A loop of the target, glutathione peroxidase, presents a tryptophan, a broad aromatic side chain for a binder to lie against. The binder here is an antibody Fv, with its heavy (HC) and light (LC) chains each numbered sequentially. Residues without a chain label belong to the target.

Target sequence: MVAFYDLSAKKPNGEQVAFEDLKGKVVLVVNTGVQCIFTPQLADLQQLHEKYHEKGLVILGFPSGQFPKEAAADDAAIGAFCQKNYGVTFDVLAKSDVNGQNTNEVFRFLKKEKPGLFGLQNIKWNFTKFLVNKDGKVVERFAPNVKPSKISGQIEKLLAS

Starting design: VH: QVQLVQSGAEVKKPGSSVKVSCKASGYTFADNIINWVRQAPGQGLEWMGRVLPEYDIKDYAEKFKKRVTITADKSTSTAYMELSSLRSEDTAVYYCARGRGNYNTIDYWGQGTLVTVSS VL: EIVLTQSPDFQSVTPKEKVTITCSANSAVLFMYWYQQKPDQSPKLWVHGDNSLASGVPSRFSGSGSGTDFTLTINSLEAEDAATYYCHHVNNGSSTFGGGTKVEIK

Backbone model:
């Protein structure tokens, strides 16, 4: 049985983020995009990061090239875009698959724990979000239209527990 | 096959409003964006706004924000654009255009609707 | 708001010669799209944001550039290429088109 803390993800420089290091943190995992209608949420995510990071919130951005074939930017360009245009300082990871046979292990776990509409696991839109408590339990999946600012109350409750 | 069919040409007086319809077929209407773009005679393309029907999310160009209303009816797969307080400068061809998925790649255009505003 | 400036506004080019159209953004963008429009017709998607050509677009067309400066090139102008070309990008709450470049056969 794979637990959340057994997982890892790769940074653009090839370094691994070992989820064992996330024990005791509240984690917000977001499938991010750099040129879509929900991309303004990067600013909202950055505001959550600034407000709650020192209190135990970790935000992980997971870009994927699966949503627009013609929009495949390399990892360095994605990171630079997020930092330059939105001031992003939370971790934006290397591109990976979030759907299909080669889904990264993190999204495979998250999608299984919290399926989407009608029990369907596939990520249909960028900025689908998963909230994970301090014990590594996935507590909620949020549709892309749920702004990060609307999640702050749940984040505070999980941080206080 | 993707098809966007717009309502017919209109002649309007200054100060009135116009509502243009755009009936979509051949794809999942709710999952894709409808953009509205206009073109005055002899001039370039001007983006007016868009709607994502699934979540009823709307974005408007700043120039039109106070005068334009864009709506979508998922049950009829039809989008609407209403422009109020018409002026002669609003004489243009108005297009609806499909924005594909997350990234709003505009790939299919309606035939255009000529709106003439004459005093 | 991102402003796209196309240059030139107009060019008249001898058949078989090279056409170069530029599009400059006032801040960096990742992807630039190109549209072709002929008189009395709706625009057509011509070049995707990754510079791949839309279906049916001849290989004499190519897109290039990054950051703030993008180019559409027609390597050898054909009569059917006479049209107006627009650059276009989508940002987070809006979308903009360049002013257009009209290409004519000299």
């Amino acid at each position: 049985m794979v637990a959340f803390y057994d997982l890892s993800a790769k940074k653009p420089n090839g370094e691994q983020v070992a989820f064992e290091d996330l024990k005791g943190k509240v984690v917000l995992v977001v499938n991010t995009g750099v040129q879509c209608i929900f991309t303004p949420q990067l600013a909202d995510l950055q505001q959550l990061h600034e407000k709650y990071h020192e209190k135990g919130l970790v935000i992980l951005g997971f870009p994927s090239g699966q949503f627009p074939k013609e929009a495949a930017a390399d990892d360095a360009a994605i990171g630079a875009f997020c930092q330059k245009n939105y001031g992003v300082t939370f971790d934006v990871l290397a591109k990976s698959d979030v759907n299909g046979q080669n889904t990264n292990e993190v999204f495979r776990f998250l999608k299984k724990e919290k399926p989407g509409l009608f029990g369907l696991q596939n990520i249909k839109w960028n900025f689908t979000k998963f909230l994970v408590n301090k014990d590594g339990k996935v507590v909620e999946r949020f549709a892309p239209n749920v702004k990060p600012s609307k999640i702050s109350g749940q984040i505070e409750k999980l941080l206080a527990s | 096959q993707v098809q966007l069919v717009q309502s017919g040409a209109e002649v309007k007086k200054p100060g009135s409003s116009v509502k243009v319809s755009c009936k979509a077929s051949g794809y999942t209407f709710a999952d894709n964006i409808i953009n509205w773009v206009r073109q005055a005679p002899g001039q370039g393309l001007e983006w007016m706004g868009r709607v994502l029907p699934e979540y009823d999310i709307k974005d408007y160009a700043e120039k039109f924000k106070k005068r334009v209303t864009i709506t979508a009816d998922k049950s009829t797969s039809t989008a609407y654009m209403e422009l109020s307080s018409l002026r002669s400068e609003d004489t243009a061809v108005y297009y609806c255009a499909r924005g594909r998925g997350n990234y709003n790649t505009i790939d299919y255009w309606g035939q255009g609707t000529l709106v003439t505003v004459s005093s | 708001e991102i402003v796209l400036t196309q240059s030139p506004d107009f060019q008249s080019v001898t058949p078989k010669e090279k056409v170069t159209i530029t599009c400059s953004a006032n801040s960096a963008v990742l992807f630039m799209y190109w549209y072709q429009q002929k008189p009395d017709q709706s625009p057509k998607l011509w070049v995707h944001g990754d510079n791949s050509l839309a279906s049916g677009v001849p290989s004499r067309f190519s897109g290039s550039g990054s950051g703030t400066d993008f180019t559409l090139t027609i390597n050898s102008l054909e009569a059917e290429d006479a049209a107006t070309y627009y650059c276009h990008h989508v940002n987070n709450g809006s979308s903009t088109f360049g002013g257009g470049t009209k290409v004519e056969i000299k």

At the start, HC loops meet that tryptophan, W125, along with I37, F38 and K124, while LC loops reach V34, Q35 and P40. Each variant makes one swap in the working design, the best so far. All structures and binding effects described here are computed, not measured.

## HC Y103→E

Swapping HC Y103→E, in CDR-H3, is computed to be unfavorable. The tyrosine lies against Q35, C36, F67 and P68 and hydrogen-bonds to N126. With glutamate, the complex cannot be modelled reliably. One possible reason is the cost of placing a charge beside these largely nonpolar residues.

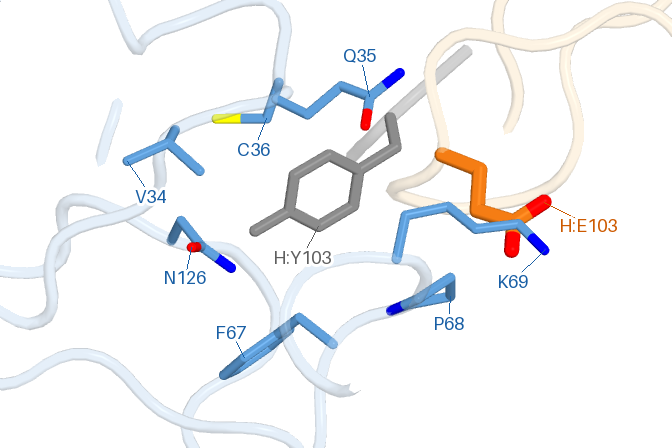
HC Y103→E near Q35, C36, F67 and P68, with the old side chain gray, the new one orange and target residues blue. Throughout, dashed lines are the polar contacts of just the one model drawn; the description keeps to bonds found in a majority of the models.

## LC N91→L

With LC N91→L, in CDR-L3, predicted binding is improved. The asparagine has no consistent partner on the target, whereas leucine rests against Q35, plausibly covering the nonpolar stem of its side chain. The neighbors also adjust: LC L30 reaches Q35 and HC Y103 engages V34, while LC F31 lets go of Q35 and A73. Leucine enters the working design.

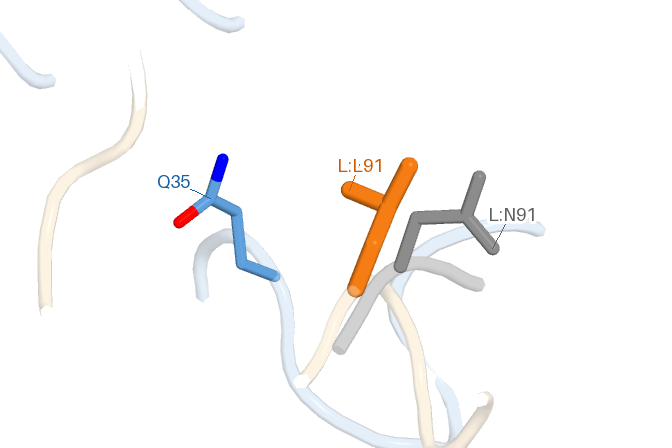
HC and LC in close-up at LC N91→L, beside Q35.

## LC G93→Y

The CDR-L3 swap LC G93→Y ranks far worse. Glycine only grazes Q35, C36 and I37, while tyrosine leans on P40. LC F31 regains Q35, but hydrogen bonds from LC N92 to Q35 and from HC Y103 to V34 disappear. The loop may need glycine's small size or flexibility, so glycine stays.

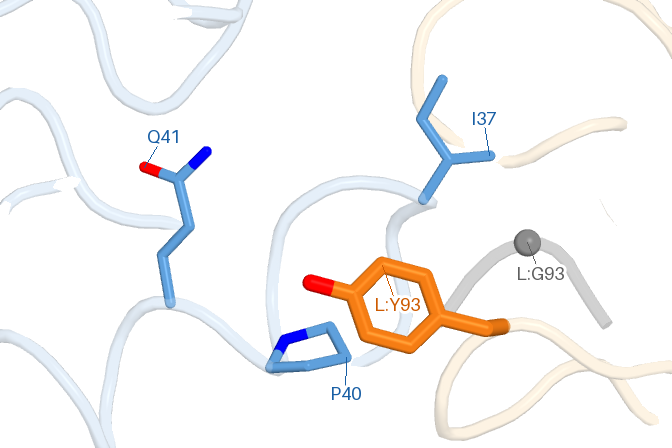
LC G93→Y near I37, P40 and Q41, with the old binder laid onto the new pose.

## HC N102→V

HC N102→V, in CDR-H3, gives a predicted gain. Both residues pair their backbone with that of I37 and touch W125. Valine gives up F67 and N126, including a hydrogen bond to the N126 backbone, and settles against I37 and F38. A compact hydrocarbon probably suits this hydrophobic cluster better than an amide.

Nearby, HC D31 and HC E54 come against W125, although HC E54 loses its salt bridge to K124. Valine is carried forward.

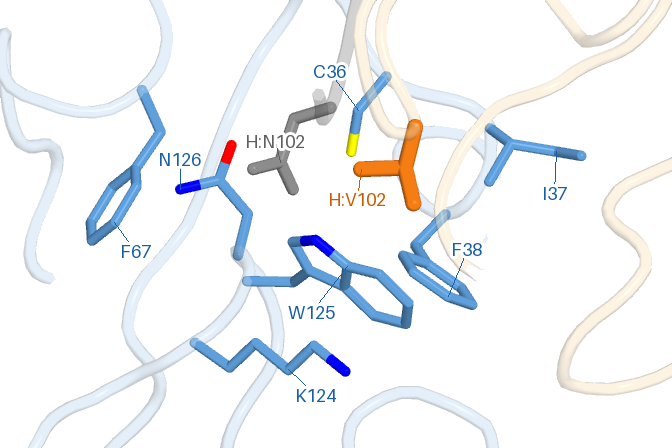
HC N102→V among I37, F38, W125 and N126.

## LC G93→Y with HC V102

Made in the updated working design, LC G93→Y is computed to be unfavorable. Glycine now just brushes P40, and tyrosine presses against it with no other contact changing. The contacts do not explain the loss, though a backbone preference for glycine would fit both results. The swap is dropped.

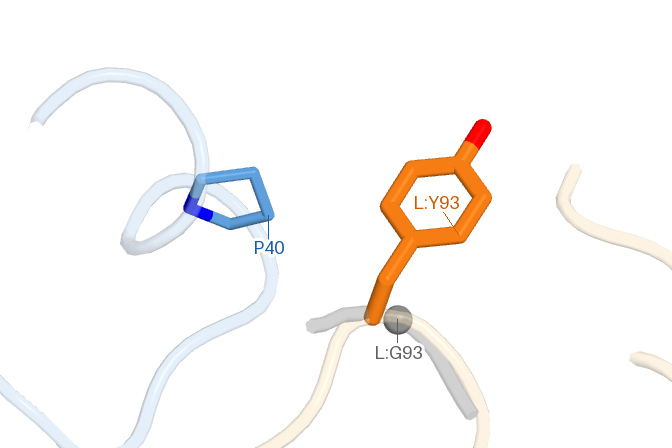
LC G93→Y beside P40.

## HC V102→Y

A large predicted loss follows HC V102→Y. Tyrosine keeps the backbone bond to I37 and still meets F38 and W125, but no longer nestles against I37. HC D31, HC E54 and HC Y55 all lose W125, even as HC Y103 gains it. The bulky ring seems to displace its neighbors from the tryptophan, and valine remains.

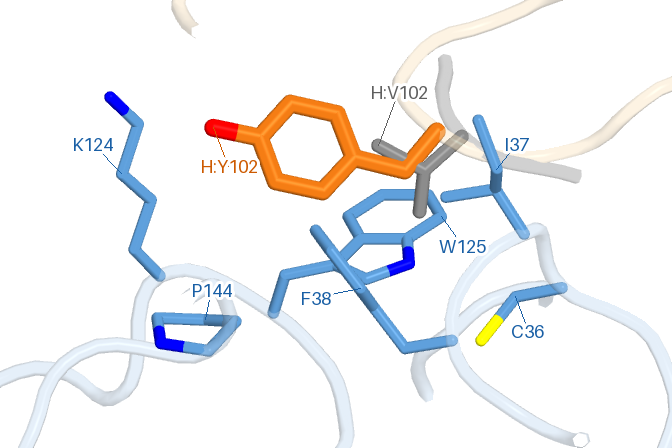
HC V102→Y among I37, F38 and W125.

## HC Y55→K

HC Y55→K, in CDR-H2, sharply reduces predicted binding. Tyrosine spans F38, W125 and N145, whereas lysine makes only glancing contact with N145. A flexible, charged chain is probably a poor substitute for a flat ring against two aromatic residues. The working design keeps tyrosine.

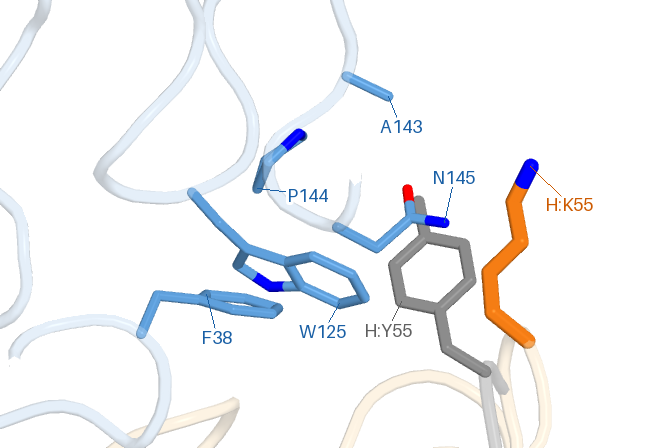
HC Y55→K near F38, W125 and N145.

## HC D31→V

The variant HC D31→V, in CDR-H1, ranks much worse. Aspartate forms a salt bridge with K124 and touches W125. Valine yields no trustworthy model of the complex, but it cannot pair with lysine's charge, which may account for the loss. Aspartate is retained.

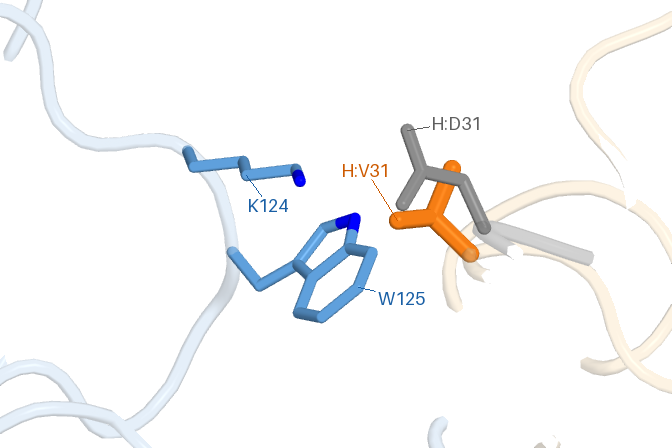
HC D31→V near K124 and W125, with the variant laid onto the earlier design's pose.

## HC D31→W

HC D31→W is computed to be strongly unfavorable. Tryptophan could in principle stack against W125, but it removes the acid facing K124, and the binder's placement becomes uncertain. That small and large hydrophobes both fare badly suggests that the charge matters here. Aspartate stays.

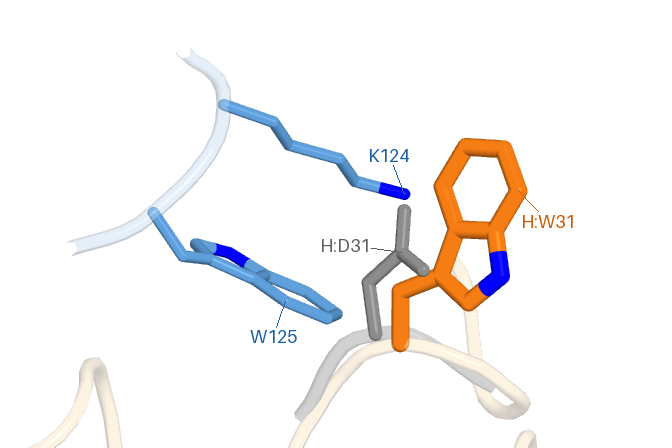
HC D31→W near K124 and W125, with the variant laid onto the earlier design's pose.

## HC Y103→P

For HC Y103→P, predicted binding is greatly reduced. Tyrosine at this stage contacts C36, F67 and P68, while proline gives no dependable binding geometry. Proline restricts the backbone and lacks an amide hydrogen, so it may distort the loop right beside the bond between HC V102 and I37. It is not adopted.

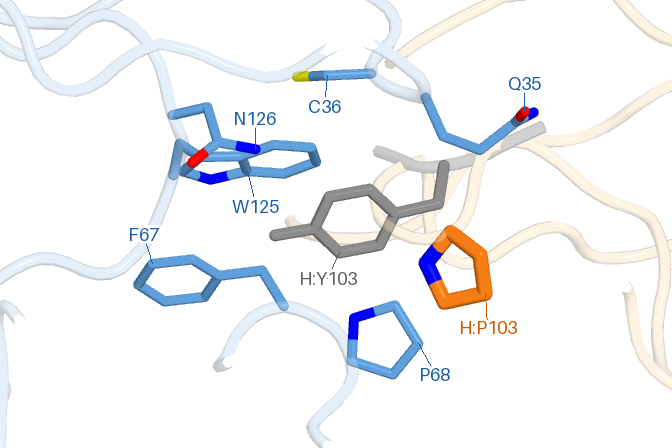
HC Y103→P near C36, F67 and P68.

## HC Y103→S

The variant HC Y103→S ranks better. Serine gives up the ring's contacts with C36, F67 and P68, and its backbone hydrogen-bonds to Q35. HC T105 also bonds to Q35, LC Y33 closes against it, and HC E54 recovers its salt bridge to K124. HC R50 loses I37, and LC L91 loses F81.

The ring is therefore dispensable in the model. A small, neutral residue may let the loop settle around Q35, without glutamate's charge or proline's constraint. Serine joins the working design.

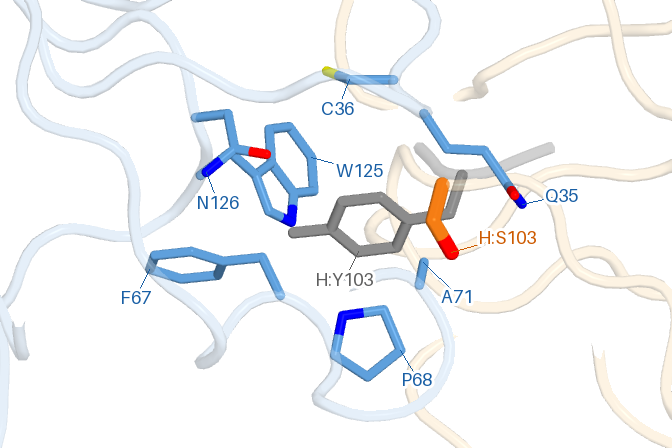
HC Y103→S near Q35, C36, F67 and P68.

## HC V102→M

HC V102→M brings a predicted loss. Methionine matches valine's contacts with C36, I37, F38 and W125, including the backbone bond. Elsewhere, HC L52 loses W125 and LC D50 gains a backbone bond with E70. These changes explain little, but the longer chain may crowd its neighbors, as tyrosine seems to. Valine is kept.

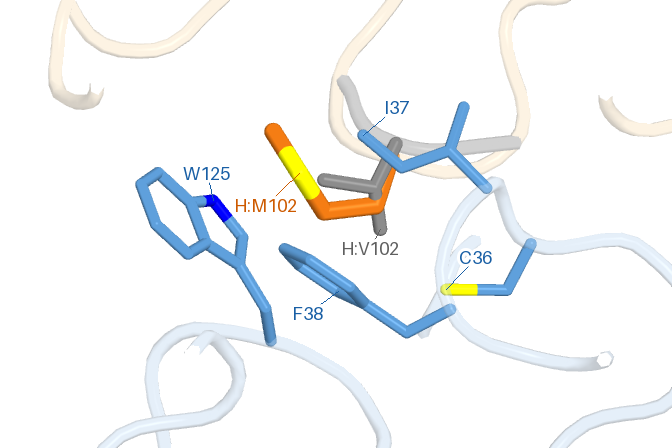
HC V102→M among C36, I37, F38 and W125.

## HC Y55→F

With HC Y55→F, predicted binding is essentially unchanged. Phenylalanine covers F38, W125 and N145 just as tyrosine does. Taken with the lysine variant, this suggests that the ring does the work and the hydroxyl adds little. With no clear gain, tyrosine stays.

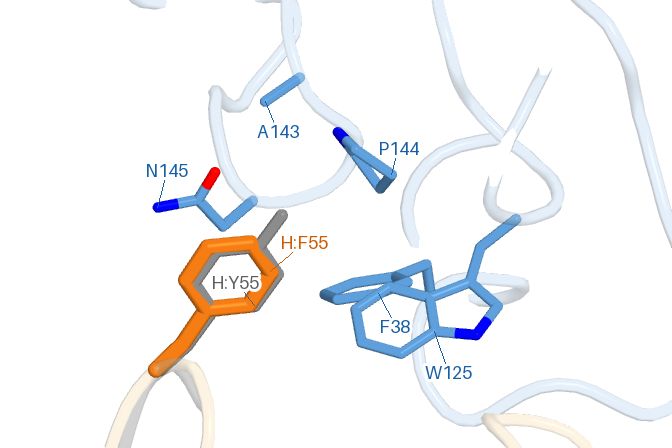
HC Y55→F against F38, W125 and N145.

## LC N92→W

LC N92→W, in CDR-L3, ranks worse. Asparagine sits against T39 and P40, and tryptophan keeps both while extending to Y86. HC I57 and HC S103 also pick up contacts, but HC T105 loses its hydrogen bond to Q35. The larger ring may shift the binder enough to disturb that polar pairing. Asparagine remains.

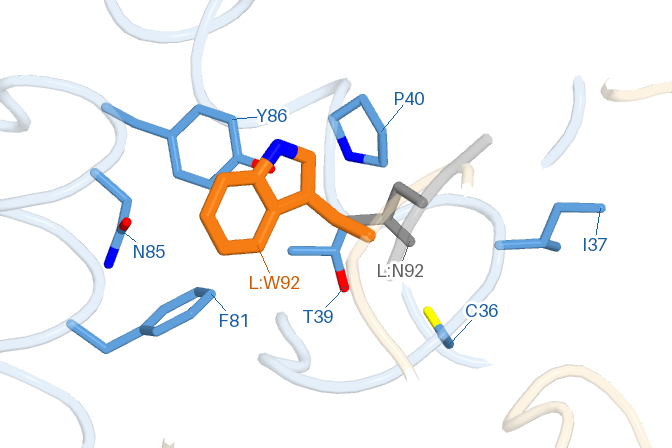
LC N92→W near T39, P40 and Y86.

## The resulting design

The best design overall carries LC N91→L, HC N102→V and HC Y103→S. It ranks far better than the start in predicted binding, and its interface is modelled with confidence.

Final design: VH: QVQLVQSGAEVKKPGSSVKVSCKASGYTFADNIINWVRQAPGQGLEWMGRVLPEYDIKDYAEKFKKRVTITADKSTSTAYMELSSLRSEDTAVYYCARGRGVSNTIDYWGQGTLVTVSS VL: EIVLTQSPDFQSVTPKEKVTITCSANSAVLFMYWYQQKPDQSPKLWVHGDNSLASGVPSRFSGSGSGTDFTLTINSLEAEDAATYYCHHVLNGSSTFGGGTKVEIK

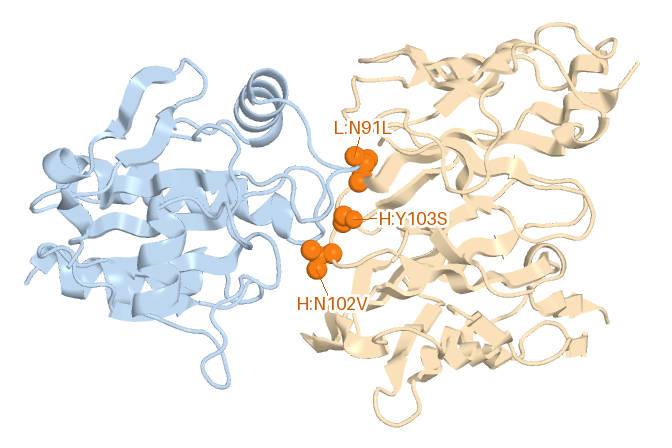
The whole final complex, with the target pale blue, the binder pale orange and the side chains that differ from the start as orange spheres.

## What the target wants

At the hydrophobic cluster of I37, F38 and W125, the predictions favor a compact nonpolar residue at HC 102, with its backbone paired to I37, and an aromatic ring at HC 55, either tyrosine or phenylalanine. HC I33, HC L52 and HC I57 complete this surface, though they are not tested. Beside it, they favor an acid at HC 31 facing K124, which also pairs with HC E54.

Around Q35, the predictions favor a small, neutral serine at HC 103, with HC T105 and LC Y33 supplying further hydrogen bonds. Leucine is preferred to asparagine at LC 91, although its direct contact does not persist in the final model. Near T39 and P40, they favor keeping LC N92 and LC G93.

The swaps to avoid, by these predictions, are hydrophobes at HC 31, lysine at HC 55, long or bulky side chains at HC 102, glutamate or proline at HC 103, and large rings at LC 92 and LC 93. Touching more of this target does not by itself improve predicted binding.